# Mutating a nanobody against a betaproteobacterial DUF3144 protein

The site on this DUF3144 domain-containing protein from Betaproteobacteria posed a mixed chemical problem. Its helices presented phenylalanines alongside acidic and basic side chains, with polar loops nearby, so a binder had to cover greasy surface while accommodating charges of both signs.

Target sequence, possibly one domain of the protein: MTTERSSNISQDDQVFFDLVTRFINEANKMNDEKHHRSRVSAALLFAAARYNAFTWMHRGDDNNPGQTADEAEKFFAAHYRSMFLENVEFLKARAD

Starting nanobody (VHH): QVQLQESGGGLVQAGGSLRLSCATSTHTFSRYLMAWFRQAPGKEREFVAVLSQYGDYSDYANSVKNRFTISRDNAKNTVYLQMNSLKPEDTAVYYCAAKRLFFGNLRSPKNYNWGQGTQVTVSS

The two are predicted to dock like this:
Amino acid sequence: MTTERSSNISQDDQVFFDLVTRFINEANKMNDEKHHRSRVSAALLFAAARYNAFTWMHRGDDNNPGQTADEAEKFFAAHYRSMFLENVEFLKARAD
Amino acid sequence: QVQLQESGGGLVQAGGSLRLSCATSTHTFSRYLMAWFRQAPGKEREFVAVLSQYGDYSDYANSVKNRFTISRDNAKNTVYLQMNSLKPEDTAVYYCAAKRLFFGNLRSPKNYNWGQGTQVTVSS
């Protein structure tokens, strides 16, 4: 699975996608180690949820997705929806 | 790199209403979280409102809550700010802003792509 985007992206976007690539490479290693893709996918989603909850609980001005867990949940849910749908389009374009 | 153009600013009396629009030519508009900020003379740019790509997350500055409504039409590549019950303290240049990634504080002006701004003047 590839996540690298082509040219004409900002330096901040490049740093972000480098991090994404590192996570994907680790997930691919788990697949190579005979873990089912569905299990790896579930584990990655859970890890994201835990890390985001931890980040929210230690929030400051620079990372404030909401004052309550309910507000934060809505922020992260909207974020995931947007990212998932964008990646479906990205992967469709690469299937040629 | 998204290019944003605001419109709909002008002079309006206190208590009145105004609708701002922000359009772009990019067909990737639906990938952007959209926000409005404003800047009064001598003050820092302040957060007004933000709306997620599909409209399922929004946030407003306390000073405009229940008076302003952010909305978007992804088919028209346009975001709107409906401003009701306008006050003289709403006088500012209003900026449309776009961000692809949710990380960080959405109320902070950091990491947004900016439009040129449109003047809103509210007379008493």
């Amino acid at each position: 699975m590839t996540t690298e985007r082509s040219s004409n992206i900002s330096q901040d976007d490049q740093v972000f996608f480098d991090l994404v690539t590192r996570f994907i490479n680790e997930a691919n290693k788990m697949n190579d180690e005979k873990h089912h893709r569905s299990r790896v996918s579930a584990a990655l989603l859970f890890a994201a949820a835990r890390y985001n909850a931890f980040t929210w609980m230690h929030r400051g001005d620079d990372n404030n997705p909401g004052q309550t867990a309910d507000e934060a949940e809505k922020f992260f849910a909207a974020h995931y929806r947007s990212m998932f749908l964008e990646n479906v389009e990205f992967l469709k374009a690469r299937a040629d | 790199q998204v290019q944003l153009q605001e419109s709909g600013g002008g002079l309006v009396q206190a208590g009145g209403s105004l609708r701002l629009s922000c359009a772009t030519s990019t067909h990737t508009f639906s990938r952007y979280l959209m926000a409005w900020f404003r800047q009064a003379p001598g003050k820092e740019r302040e957060f007004v409102a933000v709306l997620s790509q599909y409209g399922d997350y929004s946030d407003y500055a306390n000073s405009v809550k229940n008076r302003f409504t952010i909305s978007r039409d992804n088919a028209k590549n346009t975001v709107y700010l409906q401003m009701n019950s306008l006050k003289p303290e709403d006088t500012a240049v209003y900026y449309c802003a776009a961000k692809r990634l949710f990380f960080g504080n959405l109320r902070s002006p950091k990491n947004y792509n900016w439009g040129q701004g449109t003047q809103v003047t509210v007379s008493s």

Residues are numbered sequentially along each chain, without an antibody numbering scheme, and all mutations were in the nanobody. Structures and binding changes alike came from a model's assessment of each interface, not from measurement. Each mutant was built on and compared with the current lead, initially the starting nanobody.

## Y54→F, D56→M, Y57→L

In CDR2, Y54 lay against target R81, S82 and L85, D56 formed a salt bridge with target R81, and Y57 covered target K74 and F75. The mutant was predicted to bind far more weakly and was dropped. It could not be docked reliably, perhaps because the loop had lost both a charge pair and an aromatic ring.

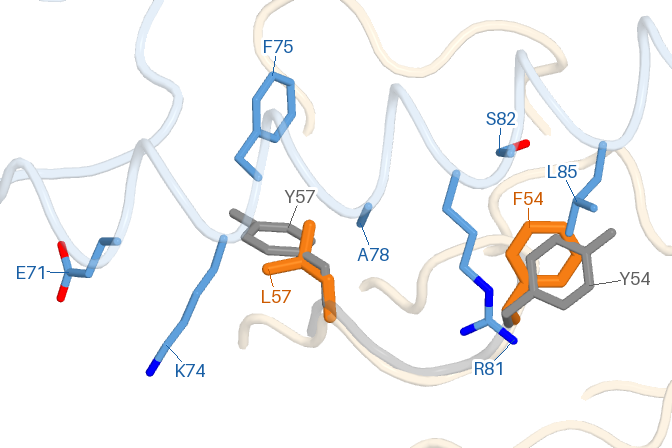
Y57→L and Y54→F overlaid on the earlier pose, with old side chains gray, new ones orange and target residues, including F75, R81 and L85, blue. Here and below, any dashes link polar atoms that lie close in one sampled model; only those that persist from model to model count as bonds in the text.

## L101→Y, G104→D

In CDR3, L101 contacted target F16, while G104 grazed target D62 and N63. Predicted binding was essentially unchanged, so the lead stayed. Y101 added contact with target F17 and hydrogen-bonded to target E86, but the pose shifted and nanobody N105 lost its hydrogen bonds to target D61 and D62. Gains and losses may have cancelled.

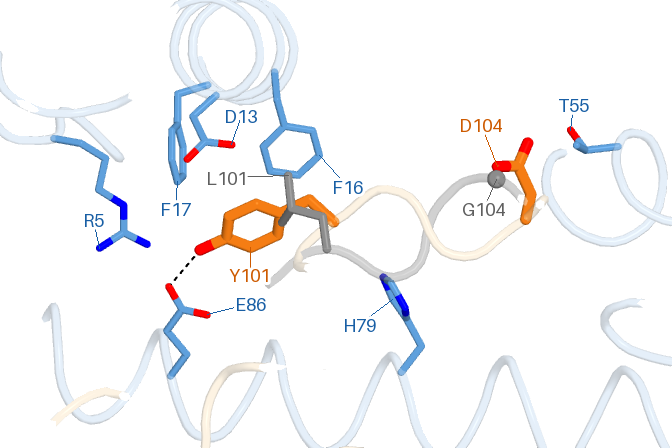
L101→Y and G104→D with target F16, F17 and E86.

## R31→Y, F102→Y, N111→K

R31 in CDR1 touched target E86 but sat near the like-charged target R5. In CDR3, F102 rested on target F75 and H79, and N111 brushed target D12. The modelled interaction got stronger, and this mutant became the current lead. Y31 kept the E86 contact without a positive charge, and K111 formed a salt bridge with D12. Better electrostatics probably outweighed the looser contact at Y102 and the loss of nanobody N105's hydrogen bonds as the pose shifted.

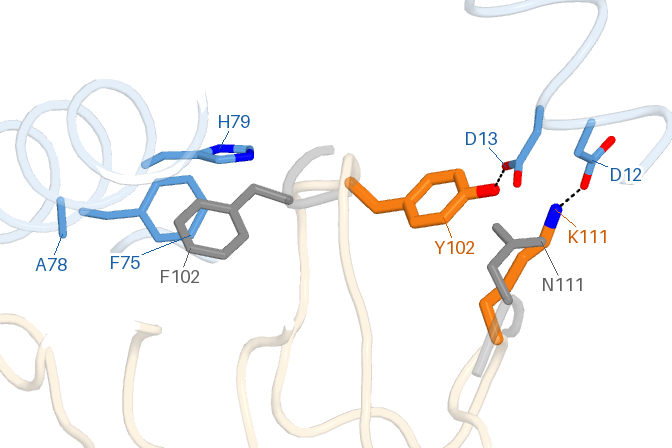
F102→Y and N111→K with target D12, F75 and H79.

## Y57→N, F103→T, K111→A

Y57 hydrogen-bonded to target N64 and covered target K74 and F75, F103 touched target T55, and K111 paired with target D12. These mutations were predicted to impair binding severely and were discarded. No dependable pose remained, plausibly because small side chains could replace neither the rings nor the salt bridge.

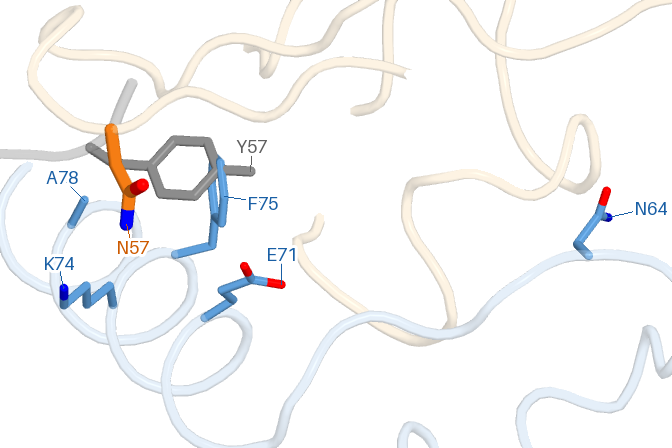
Y57→N with target N64, K74 and F75.

## Y54→D, G104→R, R107→D

Y54 lay across target R81, S82 and L85, whereas G104 and R107 only skirted the target loop around N64. The result was a much poorer predicted binder, and the lead was kept. Its placement was uncertain. Aspartate would cover L85 poorly, although the altered CDR3 charges could also have been responsible.

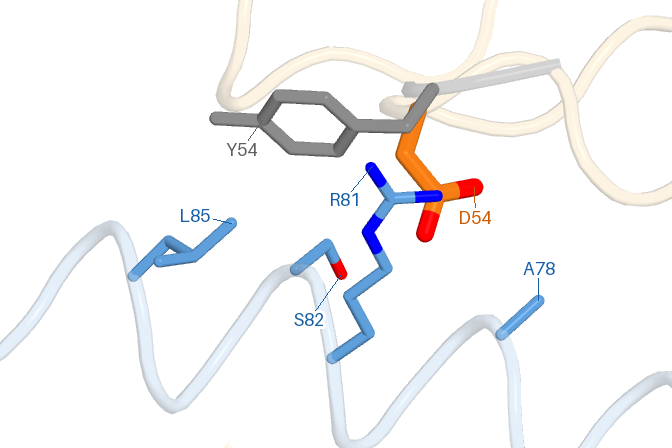
Y54→D overlaid on the earlier pose, with target R81, S82 and L85.

## D56→E, R100→P

Both original residues formed salt bridges, D56 with target R81 and R100 in CDR3 with target E86. Predicted binding fell sharply, and neither mutation was kept. The model found no convincing pose. Glutamate preserved the charge at a longer reach, while proline removed a charge and constrained the backbone, so either might have disturbed the pairing.

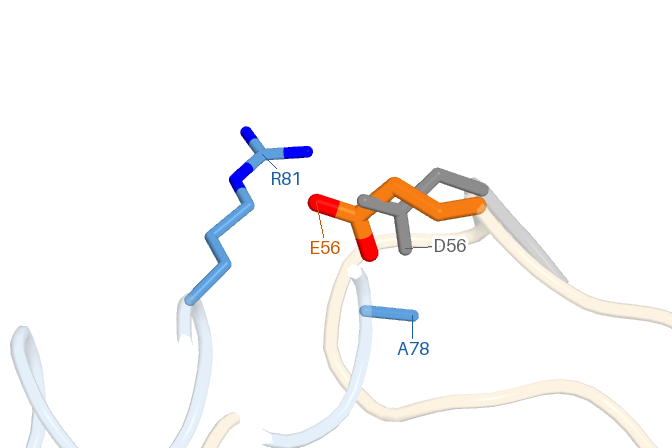
D56→E overlaid on the earlier pose, with target A78 and R81.

## Q53→P, K99→R, L101→F

Q53 in CDR2 hydrogen-bonded to target S82, K99 had no stable target contact, and L101 touched target F16 and F17. This combination was predicted to boost binding and became the current lead. P53 still touched S82 without the hydrogen bond, R99 remained unengaged, and F101 reached target D13 as well as both phenylalanines. Nanobody L33 gained contact with target H79, and Y102 with target F76 and M83, although L106 eased off target F75. Broader nonpolar packing was a likely reason, but no mutation was tested alone.

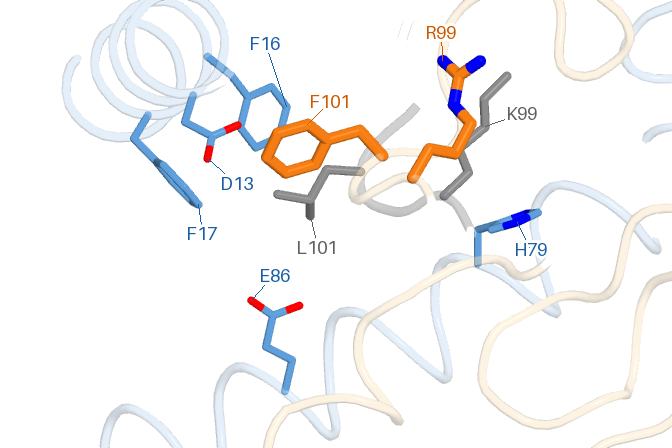
L101→F and K99→R with target D13, F16 and F17.

## Y31→H, Y54→M, F101→T

Y31 touched target E86, Y54 covered target R81, S82 and L85, and F101 spanned target D13, F16 and F17. The modelled interaction became much weaker, and the mutant was set aside. No pose was well supported, which suggested that the smaller replacements left too much surface uncovered.

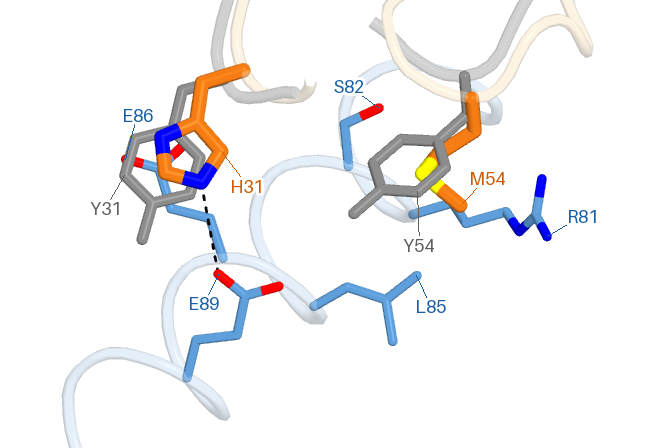
Y54→M and Y31→H with target R81, L85 and E86.

## P53→A, D56→H, N105→I

P53 rested on target S82, D56 paired with target R81, and N105 grazed target N64. The mutations were predicted to diminish binding greatly, leaving the lead in place. The complex could not be modelled with confidence. Histidine lacked the negative charge that suited R81, a plausible contributor.

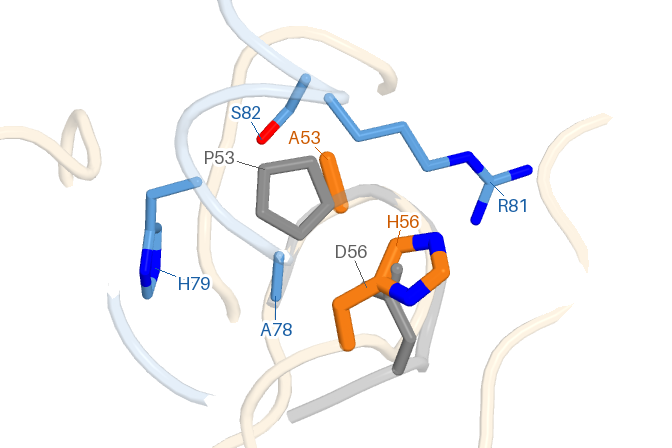
D56→H and P53→A overlaid on the earlier pose, with target R81 and S82.

## Y57→F, G104→L

Y57 now contacted target F75 and H79, and the backbone of G104 hydrogen-bonded to target N64. The mutant was predicted to bind more weakly and was not adopted. F57 kept F75 but exchanged H79 for target P65, while L104 touched target T55 instead of N64. Nanobody F103 displaced Y102 from target F75 and F76. A bulky replacement for glycine may have rearranged CDR3, though the missing hydroxyl at 57 could also have mattered.

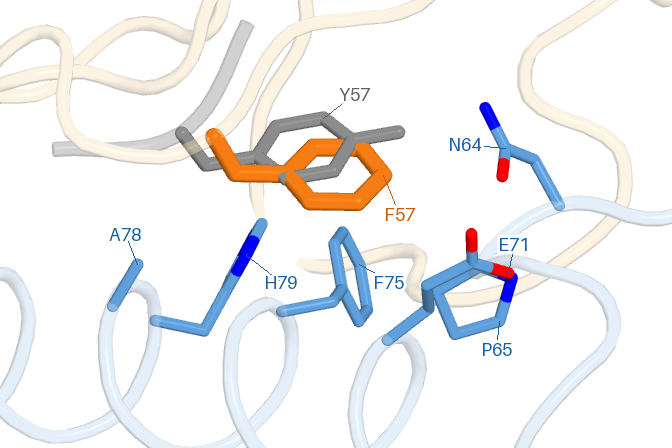
Y57→F with target P65, F75 and H79.

## Y31→N, D56→F

Y31 lay against target E86, and D56 touched target A78 while pairing with target R81. A far poorer predicted binder resulted, and the lead stood. No credible pose emerged. Phenylalanine would crowd the space by A78 without neutralizing R81, and asparagine offered less surface than tyrosine.

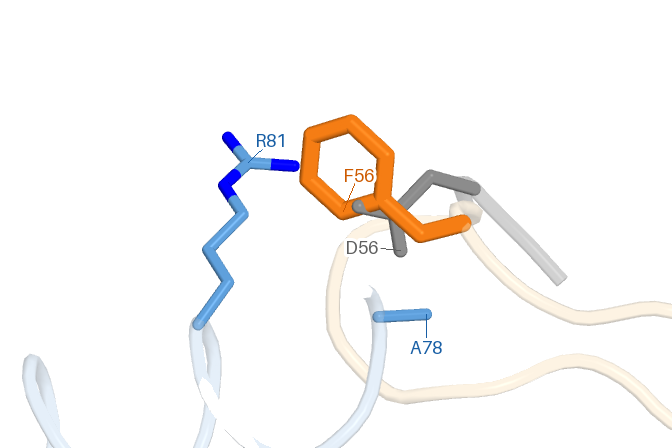
D56→F overlaid on the earlier pose, with target A78 and R81.

## Y54→F, Y102→R, G104→A

Y54 covered target R81, S82 and L85, Y102 sat among target F75, F76, H79 and M83, and G104 hydrogen-bonded to target N64. The modelled interaction weakened, so the mutations were dropped. F54 retained its predecessor's contacts, but A104 lost the hydrogen bond and R102 turned to form a salt bridge with target D13. As the pose shifted, nanobody F101 left target D13 and F16. The new charge pair apparently did not repay the disrupted aromatic packing.

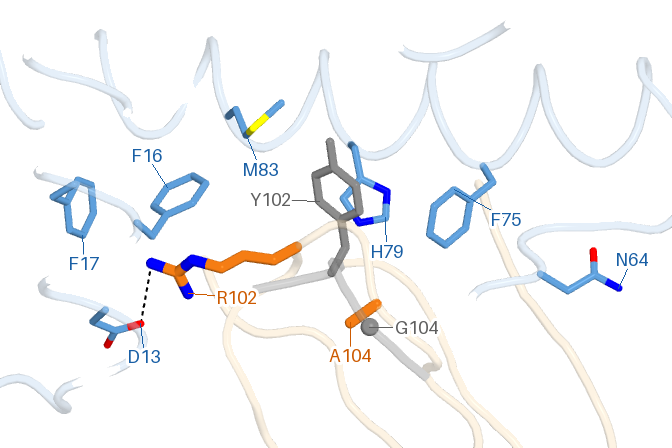
Y102→R and G104→A with target D13, F75 and H79.

## L33→N, R100→H, F101→Y

L33 in CDR1 touched target H79, R100 paired with target E86, and F101 covered target D13, F16 and F17. Binding was predicted to be much weaker, and the lead was retained. The mutant had no reliable pose. Tyrosine had been accommodated at 101 earlier, so the lost salt bridge or the polar residue at 33 seemed likelier causes.

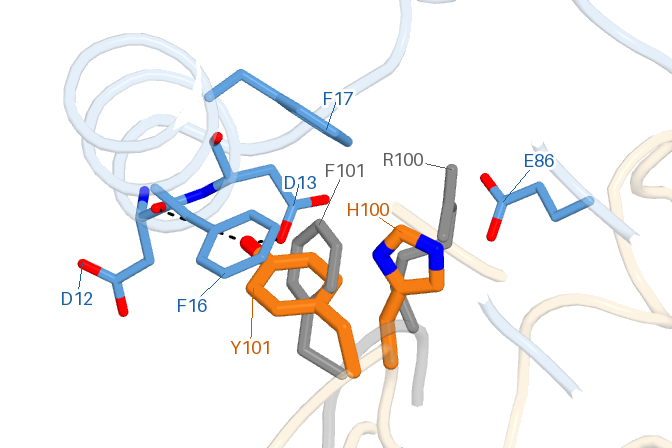
F101→Y and R100→H with target F16, F17 and E86.

## Y54→Q, Y57→F, K111→N

Y54 contacted target R81, S82 and L85, Y57 contacted target F75 and H79, and K111 paired with target D12. This set was predicted to impair binding and was not carried forward. Q54 lost S82, F57 traded H79 for target A78, and N111 made no lasting contact. The pose moved, again taking nanobody F101 off target D13 and F16. Losing the D12 salt bridge may have loosened that edge of the interface.

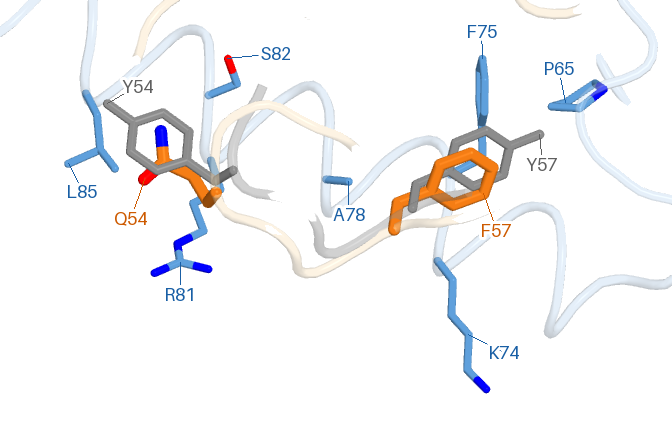
Y57→F and Y54→Q with target F75, A78, R81 and L85.

## L33→S, F103→P, L106→Y

L33 touched target H79, F103 lay on target F16, and L106 only brushed target F75. The modelled interaction got far weaker, and the lead was unchanged. S33 hydrogen-bonded to H79, P103 met target F76, and Y106 reached target P65 and F75. However, the pose shifted, pulling nanobody F101 from target D13 and F17, and Y102 from F75. Proline may have reshaped CDR3 at a cost the new contacts could not offset.

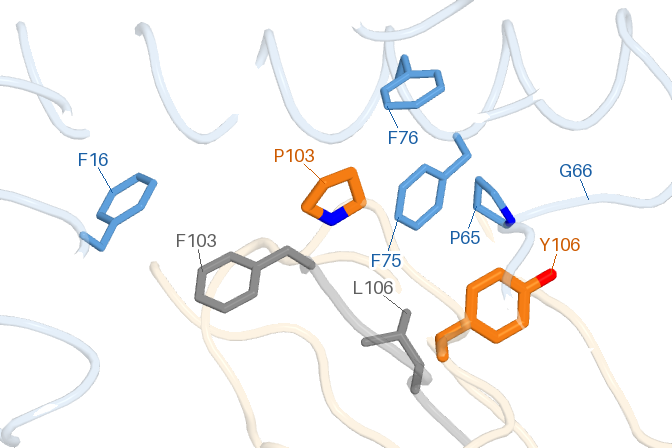
F103→P and L106→Y with target F16, P65, F75 and F76.

## R100→N, Y102→L, G104→K

R100 paired with target E86, Y102 filled the patch around target F75 and M83, and G104 hydrogen-bonded to target N64. Predicted binding dropped steeply, and the mutant was abandoned. The model could not place it confidently, probably because CDR3 had lost a salt bridge, a ring and a flexible glycine together.

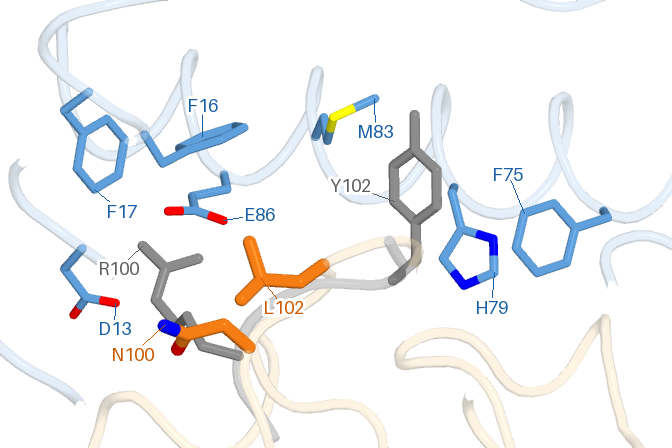
Y102→L and R100→N overlaid on the earlier pose, with target F75, M83 and E86.

## Y31→R, L33→I, D56→P

Y31 touched target E86, L33 touched target H79, and D56 paired with target R81. The mutant was a much poorer predicted binder and did not replace the lead. No trustworthy pose was found. Proline removed the partner of R81, and arginine may have restored the repulsion from target R5.

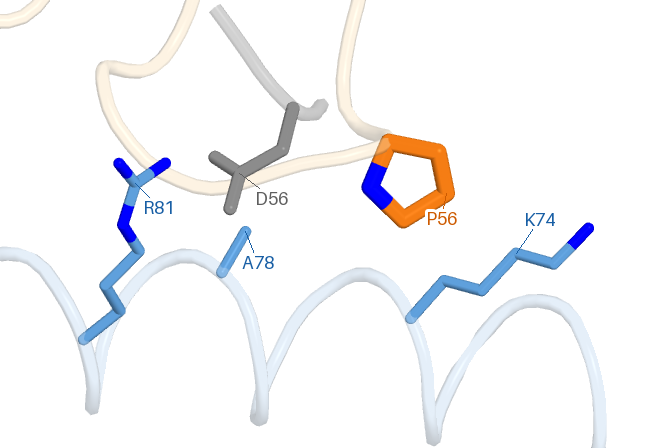
D56→P overlaid on the earlier pose, with target K74, A78 and R81.

## S52→Y, D56→Y

In CDR2, S52 lay just within reach of target A78 and H79, while D56 paired with target R81. The two tyrosines were predicted to diminish binding heavily and were discarded. The pose was left unresolved. Large rings probably crowded this stretch of helix, and neither supplied a negative charge.

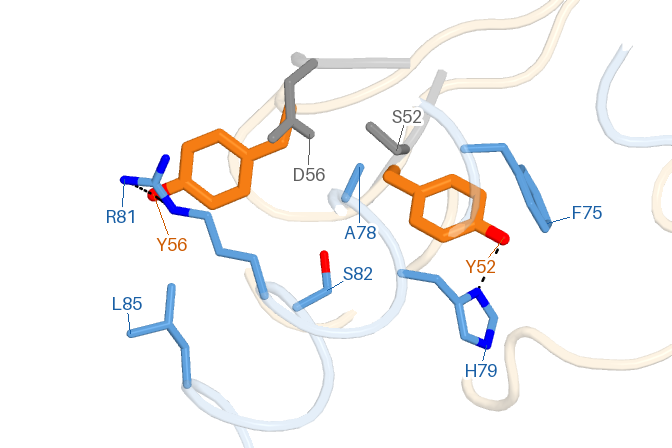
S52→Y and D56→Y with target A78, H79 and R81.

## L33→I, L106→I

L33 rested on target H79, and L106 made only glancing contact with target F75. The mutant was predicted to bind more tightly and became the current lead. I33 preserved the H79 contact, while I106 settled against F75. Isoleucine's different branching probably improved the fit without adding bulk, although the two contributions were not separated.

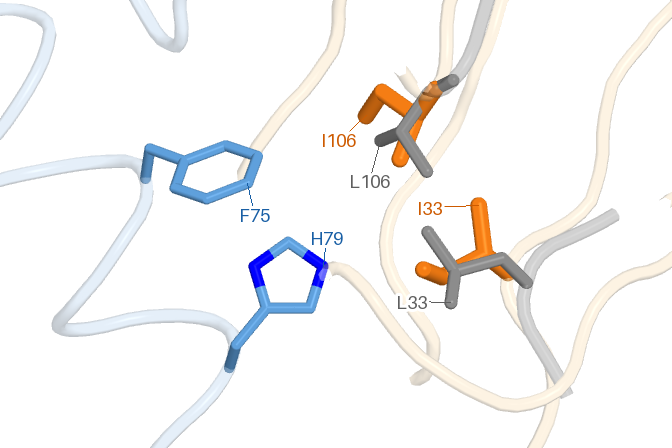
L33→I and L106→I with target F75 and H79.

## The final design and what the predictions favored

The best design carried R31→Y, L33→I, Q53→P, K99→R, L101→F, F102→Y, L106→I and N111→K. It was predicted to bind far more tightly than the starting nanobody, with moderate confidence in the modelled interface.

Final sequence: QVQLQESGGGLVQAGGSLRLSCATSTHTFSYYIMAWFRQAPGKEREFVAVLSPYGDYSDYANSVKNRFTISRDNAKNTVYLQMNSLKPEDTAVYYCAARRFYFGNIRSPKKYNWGQGTQVTVSS

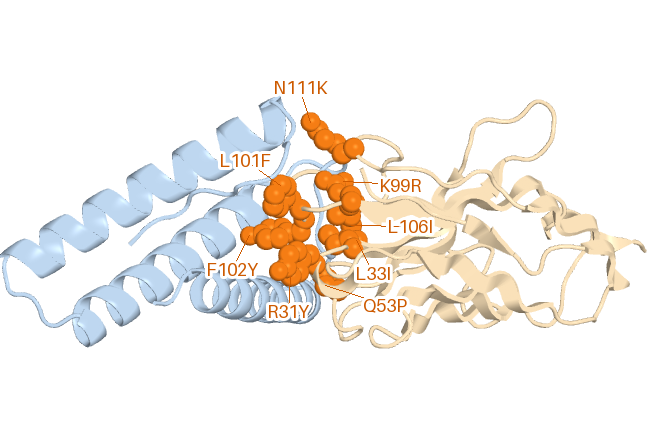
The final complex, with the target pale blue, the nanobody pale orange and side chains that differ from the start as orange spheres.

Because mutations came in groups, preferences at single positions remained inferences. The predictions favored an aromatic CDR3 core, with F101 and F103 on the target's F16 patch and Y102 among target F75, F76, H79 and M83. Aliphatic I33 and I106 supported it at target H79 and F75. In CDR2, Y54 covered target R81, S82 and L85, P53 touched target S82, and Y57 covered target K74 and F75.

Around this core, the predictions favored complementary charges: D56 for target R81, R100 for target E86 and K111 for target D12. Every mutant that replaced D56 or R100 lost a dependable pose, even the one with glutamate at 56. Neutral Y31 appeared preferable to arginine near target R5, although R100 also lay close to that charge in the final model.

The predictions argued against removing these salt bridges, shrinking the aromatic side chains or crowding CDR2 near target A78, and no mutant that replaced G104 improved on its lead. New polar contacts did not appear to compensate for displacing the aromatic core.